# Nanobody edits against a bacterial DUF1684 domain-containing protein

Target, a DUF1684 domain-containing protein: MNSKMKQNLVLVADNDKLIKFRKEKDKHWKEDEQSPLTEEQKKTFKRLNYFLPNPDLRFELPLLTDIPDLGKQVVIKTTGGDEQVYKRAGKIRFKVDGKEIETIVFEDPEVEQFQYYLLFKDKTTGKETYENGRMLQIEKKGDKLVVDFNYCYNPYSSYNDNWDCPITPKENTLNVEINAGEKKFI

Starting nanobody (both chains are numbered sequentially): ELQLVESGGGLVQAGGSLTVSCAASGFAVSDYGMGWSRQAPGKERELVAAIQIGGLTYFADTVKGRFTISRDNAKNTLYLQMNSLKPEDTAMYYCAKIVVRLNIPRLNWGQGTQVTVSG

Computed backbone of the complex, before any changes:
């Protein structure tokens, strides 16, 4: 099997895994007692709205720790008028459509296991995607971070007013379209 | 300092009713999701009821229709009303403060109050 055929098989397997994840999430949102949806929303809910799978928006990146604010607390306002505290874990750098993008990686100081996150806005924000930004849990693979925007998701506050969720800070706005992951609810 | 103090547990006959309370200090119960977990001897702790900031409620299947959850913001107190009690409801009941961070619930528990259902 040549390297081009191996690359195509990996891309097909990644899309199958993503579609299965999305179908299971839809089932949980519809049926799970701990779903973020109200009972009224569940009655008409069919599926979440997504961009098509976009393999060009999956990256394996080093965590860059040469930032002056490494480990400093970040106070992030929430939709309910409260605040949540996170920490700056570093930054990542990647390219989208030839444009170099750099953004901060956050960690939750209340969790002892490795858990890195993006909170981001982009050029789709308030158009195709939620106005207060989207979230992405970053996975670790060896010494690299797996940043796969196909798995980025809406905060629960995007579904209804029962949830108090962080509002992505203006400085976490990516100057590109991230055409992957969860789109506006409804 | 943040504290959750449960009270109102006790012995009750099967079919009876009991209200347990959770007095909170150091934060306002209206600003957070709140819930009740229980742990029977030899079992893992399970969430049985929750109420989110906007009033969305959750109940475990085993207590649906029998338990209700409410809060009194003026008294900074959470309540669990338990009706039609069964011996299987015997457990230590814990009040929990729930904060959802990045769509992940984080729970802080109190010391608990014992509920024992006889018969």
């Amino acid at each position: 099997m040549n390297s081009k055929m191996k690359q195509n098989l990996v891309l097909v397997a990644d899309n199958d895994k993503l579609i299965k994840f999305r179908k299971e999430k839809d089932k949980h949102w519809k049926e799970d007692e701990q779903s973020p949806l109200t009972e009224e929303q569940k009655k008409t809910f069919k599926r979440l709205n997504y961009f098509l799978p976009n393999p060009d928006l999956r990256f394996e990146l080093p965590l860059l720790t040469d930032i002056p604010d490494l480990g400093k607390q970040v106070v992030i306002k929430t939709t309910g008028g409260d605040e949540q505290v996170y920490k700056r874990a570093g930054k990542i750098r990647f390219k989208v459509d030839g444009k170099e993008i750099e953004t901060i990686v956050f960690e939750d100081p209340e969790v002892e296991q490795f858990q890195y996150y993006l909170l981001f806005k982009d050029k789709t924000t308030g158009k195709e995607t939620y106005e207060n930004g989207r979230m992405l849990q970053i996975e670790k693979k060896g010494d690299k971070l797996v940043v796969d925007f196909n798995y980025c998701y809406n905060p629960y506050s995007s579904y209804n007013d029962n949830w108090d969720c962080p509002i992505t800070p203006k400085e976490n706005t990516l100057n590109v379209e991230i055409n992957a992951g969860e789109k506006k609810f409804i | 300092e943040l504290q959750l103090v449960e009270s109102g547990g006790g012995l009750v006959q099967a079919g009876g009713s009991l209200t347990v309370s959770c007095a909170a200090s150091g934060f306002a119960v209206s600003d957070y999701g709140m819930g009740w977990s229980r742990q029977a001897p030899g079992k893992e702790r399970e969430l049985v009821a929750a109420i989110q900031i906007g009033g969305l409620t959750y109940f475990a299947d085993t207590v649906k229709g029998r338990f209700t959850i409410s809060r009194d913001n003026a008294k900074n107190t959470l309540y669990l009303q338990m009706n039609s009690l069964k011996p299987e409801d015997t457990a230590m009941y814990y009040c929990a403060k729930i904060v959802v961070r990045l769509n992940i619930p984080r729970l802080n528990w109190g010391q608990g109050t014992q509920v024992t259902v006889s018969g």

All structures and binding effects here were computed, and confirming them would take experiments.

## Q52N

With Q52N in CDR2, predicted affinity fell sharply from the baseline, the best design so far. Binder Gln52 had rested against target Trp163. Asparagine keeps the amide but is a carbon shorter, so it may have lacked the reach, although the mutant could not be placed reliably.

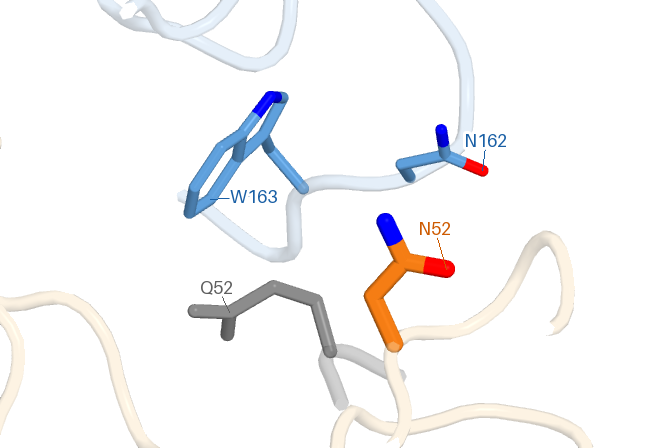
Q52N beside target Asn162 and Trp163, with the old side chain gray, the new one orange and target residues blue. Dashes in these pictures mark polar contacts in a single prediction; the text counts only contacts that most of the models share.

## N103T

The CDR3 edit N103T underperformed badly in silico. Binder Asn103 had nestled against target Tyr153, Pro155 and Tyr156, hydrogen-bonding to the backbone of Asn154 and Tyr156. The mutant's contacts were uncertain, but threonine's short, branched side chain probably could not reproduce those bonds.

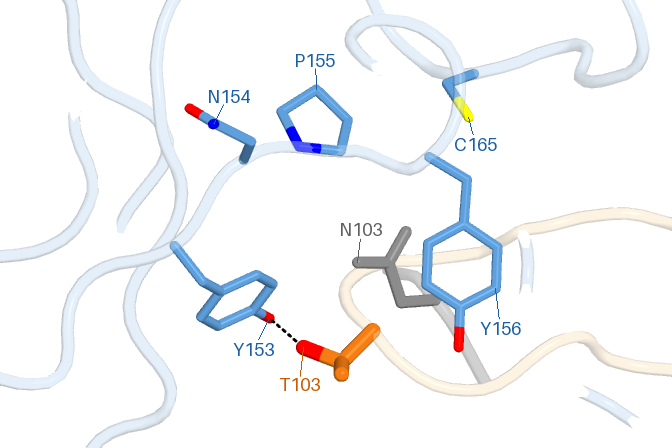
N103T with target Tyr153, Asn154, Pro155 and Tyr156.

## R106V

Predicted affinity rose with R106V in CDR3, and this mutant became the baseline. Binder Arg106 had formed a salt bridge with target Asp108, whereas valine only grazed target Glu110 and Val111. Binder Arg101 also lost its bridge to Glu110, keeping that to Asp108. These contacts did not explain the gain, but they showed that a salt bridge can be dispensable.

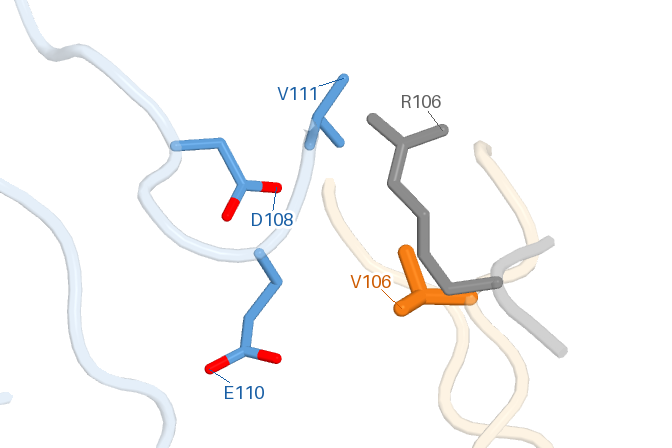
R106V near target Asp108, Glu110 and Val111.

## Q52P

Q52P left predicted affinity far below the new baseline, and no dependable complex emerged. Proline restricts the backbone and, like asparagine, is shorter than glutamine. Both results suggested that binder position 52 needed enough length to meet target Trp163.

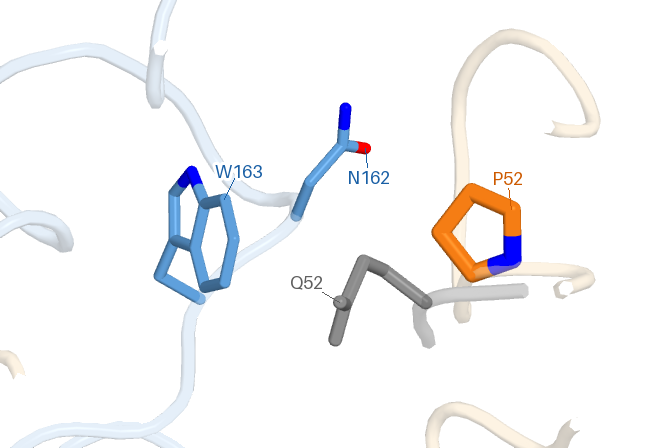
Q52P beside target Asn162 and Trp163.

## R101H

A steep fall in predicted affinity followed R101H in CDR3. Binder Arg101 had lain against target Gln84, Tyr86 and Glu110, hydrogen-bonded to the Val85 backbone and paired with Asp108. Histidine, shorter and mostly neutral, seemed ill suited to this acidic patch, though its placement was unresolved.

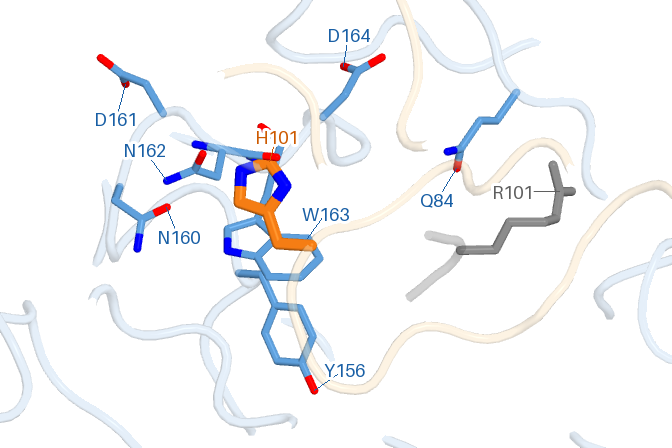
R101H overlaid on the baseline pose, with target Gln84, Tyr156 and Trp163.

## L102Y

In silico, the CDR3 mutant L102Y greatly underperformed the baseline. Binder Leu102 had sat among target Tyr86, Tyr117, Leu119 and Met135, its backbone hydrogen-bonded to Tyr153. A rigid ring with a polar tip may have fitted this hydrophobic pocket poorly, but there was no trustworthy structure to check.

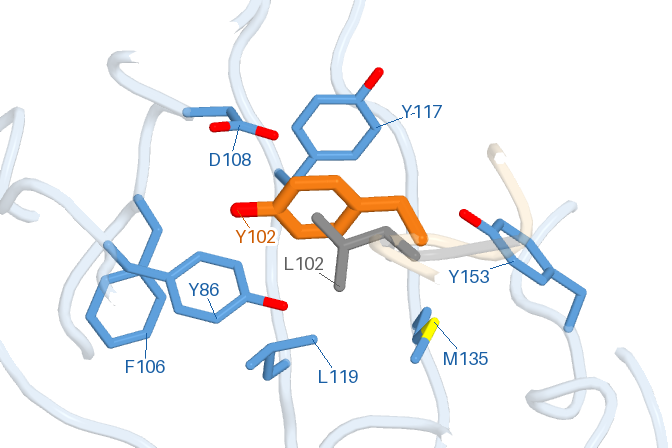
L102Y among target Tyr86, Tyr117, Leu119 and Met135.

## Y58T and R101Y

Combining Y58T in CDR2 with R101Y made predicted affinity fall heavily. Binder Tyr58 had leaned on target Glu33 and Gln34. Threonine offered less surface there, while tyrosine at binder position 101 had no charge for target Asp108. The binding geometry was uncertain, and neither edit could be blamed alone.

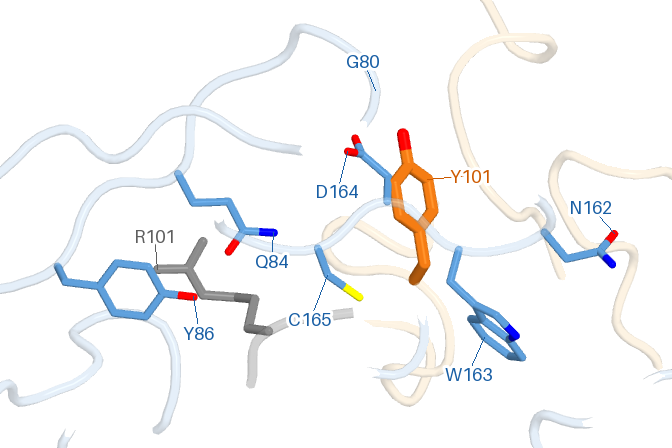
R101Y overlaid on the baseline pose, with target Gln84, Tyr86 and Trp163.

## G54H and L56F

The CDR2 pair G54H and L56F underperformed by a wide margin in silico. Binder Gly54 and Leu56 had hydrogen-bonded through their backbones to target Asn162, and Leu56 also touched target Trp163. Either new ring might have disturbed this arrangement, but the model was too uncertain to say.

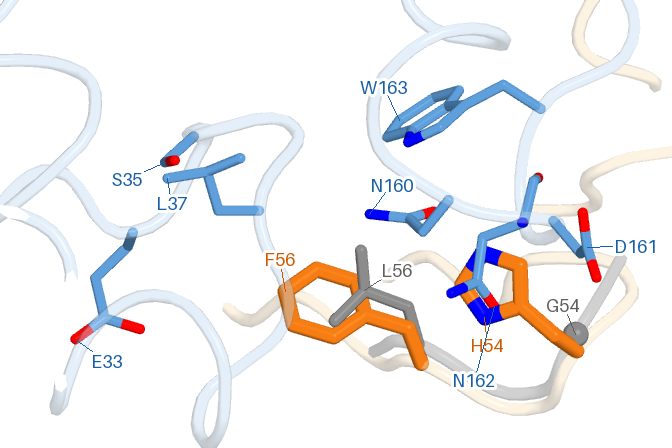
G54H and L56F overlaid on the baseline pose, with target Leu37, Asn162 and Trp163.

## Y58F and L102R

Predicted affinity fell steeply with Y58F and L102R. Binder Phe58 preserved the contacts with target Glu33 and Gln34. Binder Arg102 gained a salt bridge to target Asp108 and a hydrogen bond to Tyr117 but lost Leu119, and binder Val100 came away from target Tyr156. Putting a charge in a hydrophobic pocket was the likelier cost, although the edits were not separated.

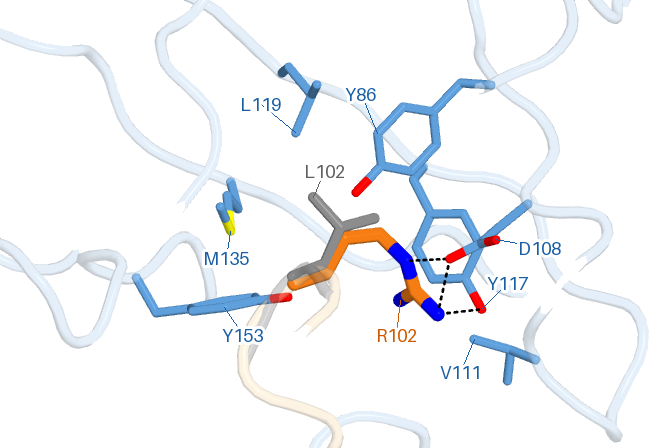
L102R with target Asp108, Tyr117, Leu119 and Met135.

## V99I and R101S

Together, V99I and R101S in CDR3 severely underperformed in silico. Binder Val99 had only brushed target Gln84, whereas Arg101 had been extensively engaged. No reliable placement emerged. Serine's lack of reach and charge was a plausible cause, though the bulkier isoleucine could have contributed.

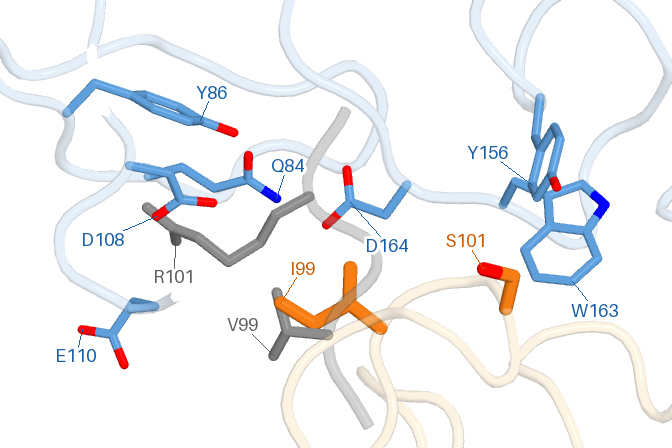
V99I and R101S overlaid on the baseline pose, with target Gln84, Tyr86 and Asp108.

## R101Y and I104W

R101Y with I104W brought a large fall in predicted affinity. Binder Ile104, in CDR3, had rested on target Tyr117, where tryptophan may have been too large. However, the arginine that paired with target Asp108 was also gone, and the uncertain structure could not distinguish these explanations.

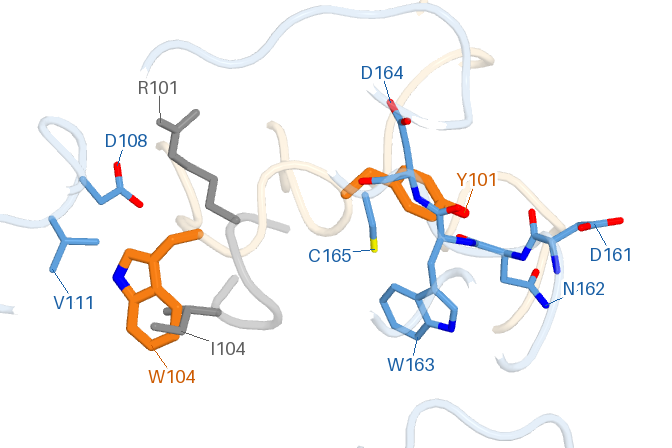
R101Y and I104W overlaid on the baseline pose, with target Asp108, Val111 and Trp163.

## L56D

L56D markedly underperformed the baseline in silico. Binder Leu56 had pressed against target Asn162 and Trp163, but aspartate merely skimmed Thr38 and Asn162. Binder positions 55 and 56 lost their backbone hydrogen bonds to Asn162, while binder Gln52 and Ile53 gained contact with it. Those gains apparently could not replace leucine's nonpolar packing and the lost bonds.

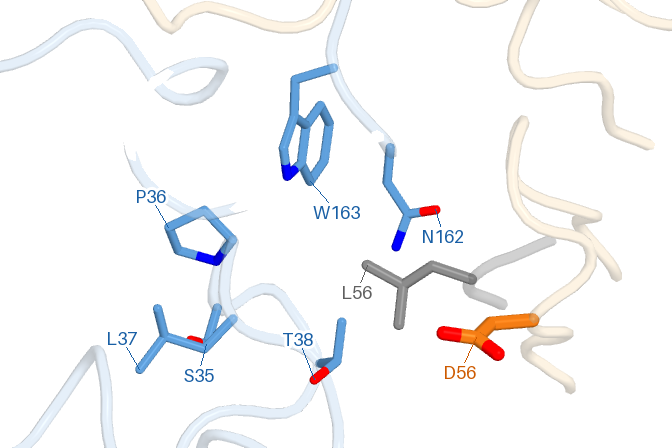
L56D near target Thr38, Asn162 and Trp163.

## I53E and L56F

When I53E accompanied L56F in CDR2, predicted affinity fell far below the baseline. Binder Ile53 had touched target Asp164, which might repel a glutamate. Phenylalanine may also have fitted poorly, but it was never tried alone, and the new contacts remained unresolved.

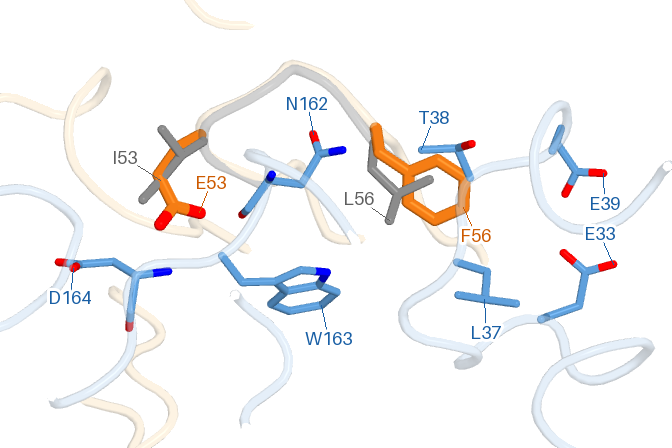
I53E and L56F overlaid on the baseline pose, with target Asn162, Trp163 and Asp164.

## N103V

The N103V mutant strongly underperformed in silico and yielded no credible complex. Valine's side chain cannot hydrogen-bond to the target backbone at Asn154 and Tyr156. Since polar threonine had also fared poorly, the site seemed to need asparagine's particular shape and amide.

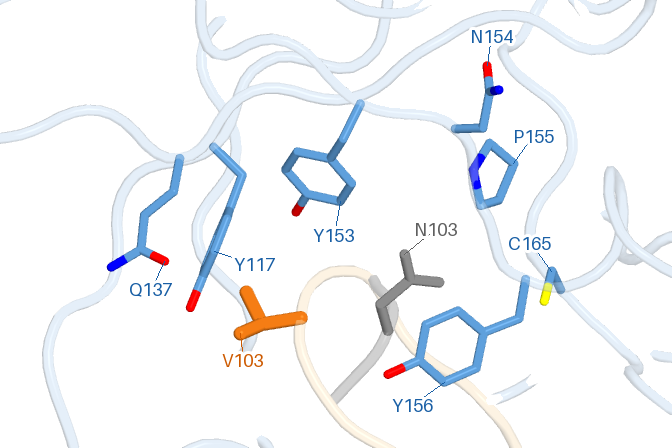
N103V with target Tyr153, Asn154, Pro155 and Tyr156.

## R101D

Predicted affinity fell drastically with R101D. The mutant's position was uncertain, but a short, negative side chain would probably be repelled by target Asp108 and Glu110. Like histidine, tyrosine and serine, aspartate lacked arginine's combination of length and positive charge.

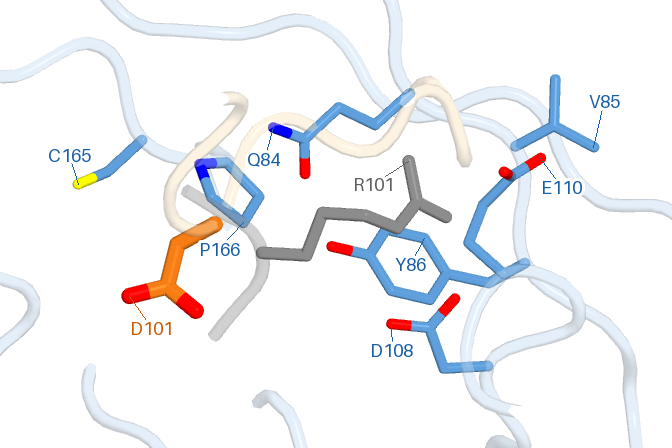
R101D overlaid on the baseline pose, with target Tyr86, Asp108 and Glu110.

## G54L

G54L outperformed the baseline in silico and was carried forward with R106V. Binder Leu54 kept glycine's backbone hydrogen bond to target Asn162 and added packing against Asp161 and Asn162. Binder Ile53 also settled against Asn162. The benefit plausibly came from covering more surface while preserving that bond.

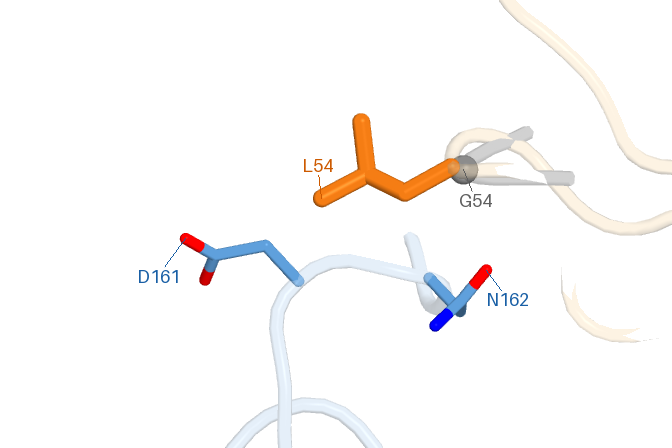
G54L beside target Asp161 and Asn162.

## L54R and L102M

With L54R and L102M, predicted affinity rose, and both edits entered the baseline. Binder Arg54 retained leucine's contacts and added a salt bridge to target Asp161. Binder Met102 kept the same pocket partners and its backbone bond to target Tyr153, perhaps because it is flexible and nonpolar. Either edit could have supplied the gain.

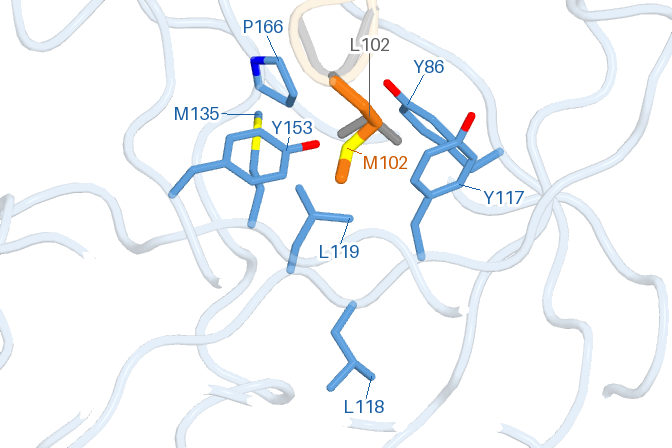
L102M among target Tyr86, Tyr117, Leu119 and Met135.

## L56D alongside Arg54 and Met102

On this baseline, L56D again greatly underperformed in silico. Binder Asp56 hydrogen-bonded to target Asn162 but gave up leucine's packing against Leu37, Asn162 and Trp163. Binder Gly55 lost its bond to Asn162, binder Tyr58 left target Gln34, and binder Asp61 approached the like-charged target Glu33. The repeated result suggested that leucine helped seat the whole loop.

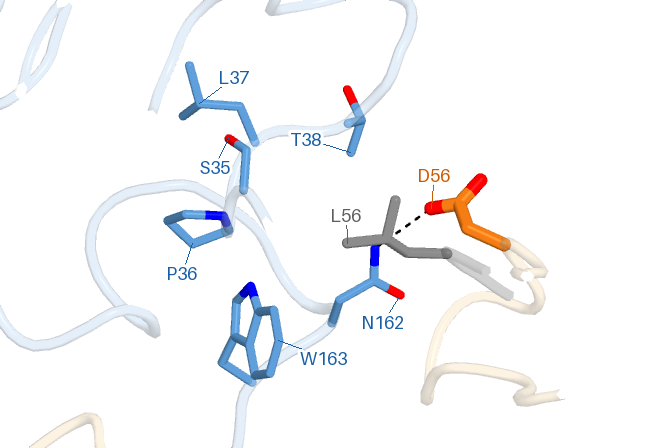
L56D near target Leu37, Asn162 and Trp163.

## What the predictions favored

The best design carried G54R, L102M and R106V, and far outperformed the start in silico, with a confidently modelled interface.

Its sequence: ELQLVESGGGLVQAGGSLTVSCAASGFAVSDYGMGWSRQAPGKERELVAAIQIRGLTYFADTVKGRFTISRDNAKNTLYLQMNSLKPEDTAMYYCAKIVVRMNIPVLNWGQGTQVTVSG

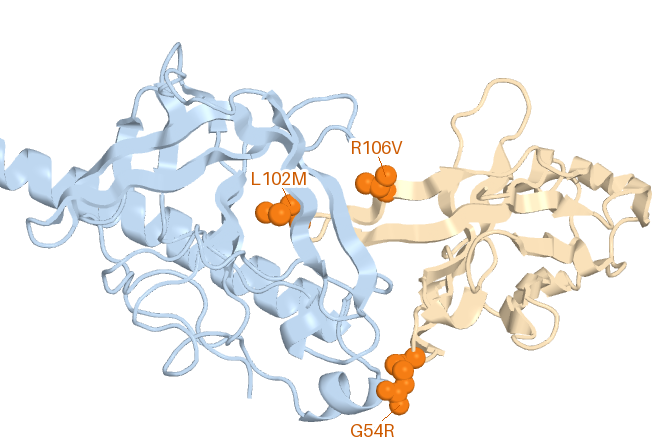
The final complex, with the target pale blue, the binder pale orange and side chains that differ from the start as orange spheres.

In the binder's CDR3, the predictions favored a long, positive Arg101 beside target Asp108, a nonpolar methionine or leucine at 102 in the hydrophobic pocket, and Asn103 for bonding to the target backbone. Valine was preferred to arginine at binder position 106.

In CDR2, they favored Gln52 and a nonpolar Leu56 against target Trp163, with backbone hydrogen bonds to target Asn162. Binder position 54 had room for leucine or arginine reaching target Asp161.

The predictions argued against shortening binder Gln52, replacing Arg101, putting threonine or valine at 103, or placing aspartate at 56. At 102 they disfavored tyrosine and probably arginine, even though the latter added a salt bridge.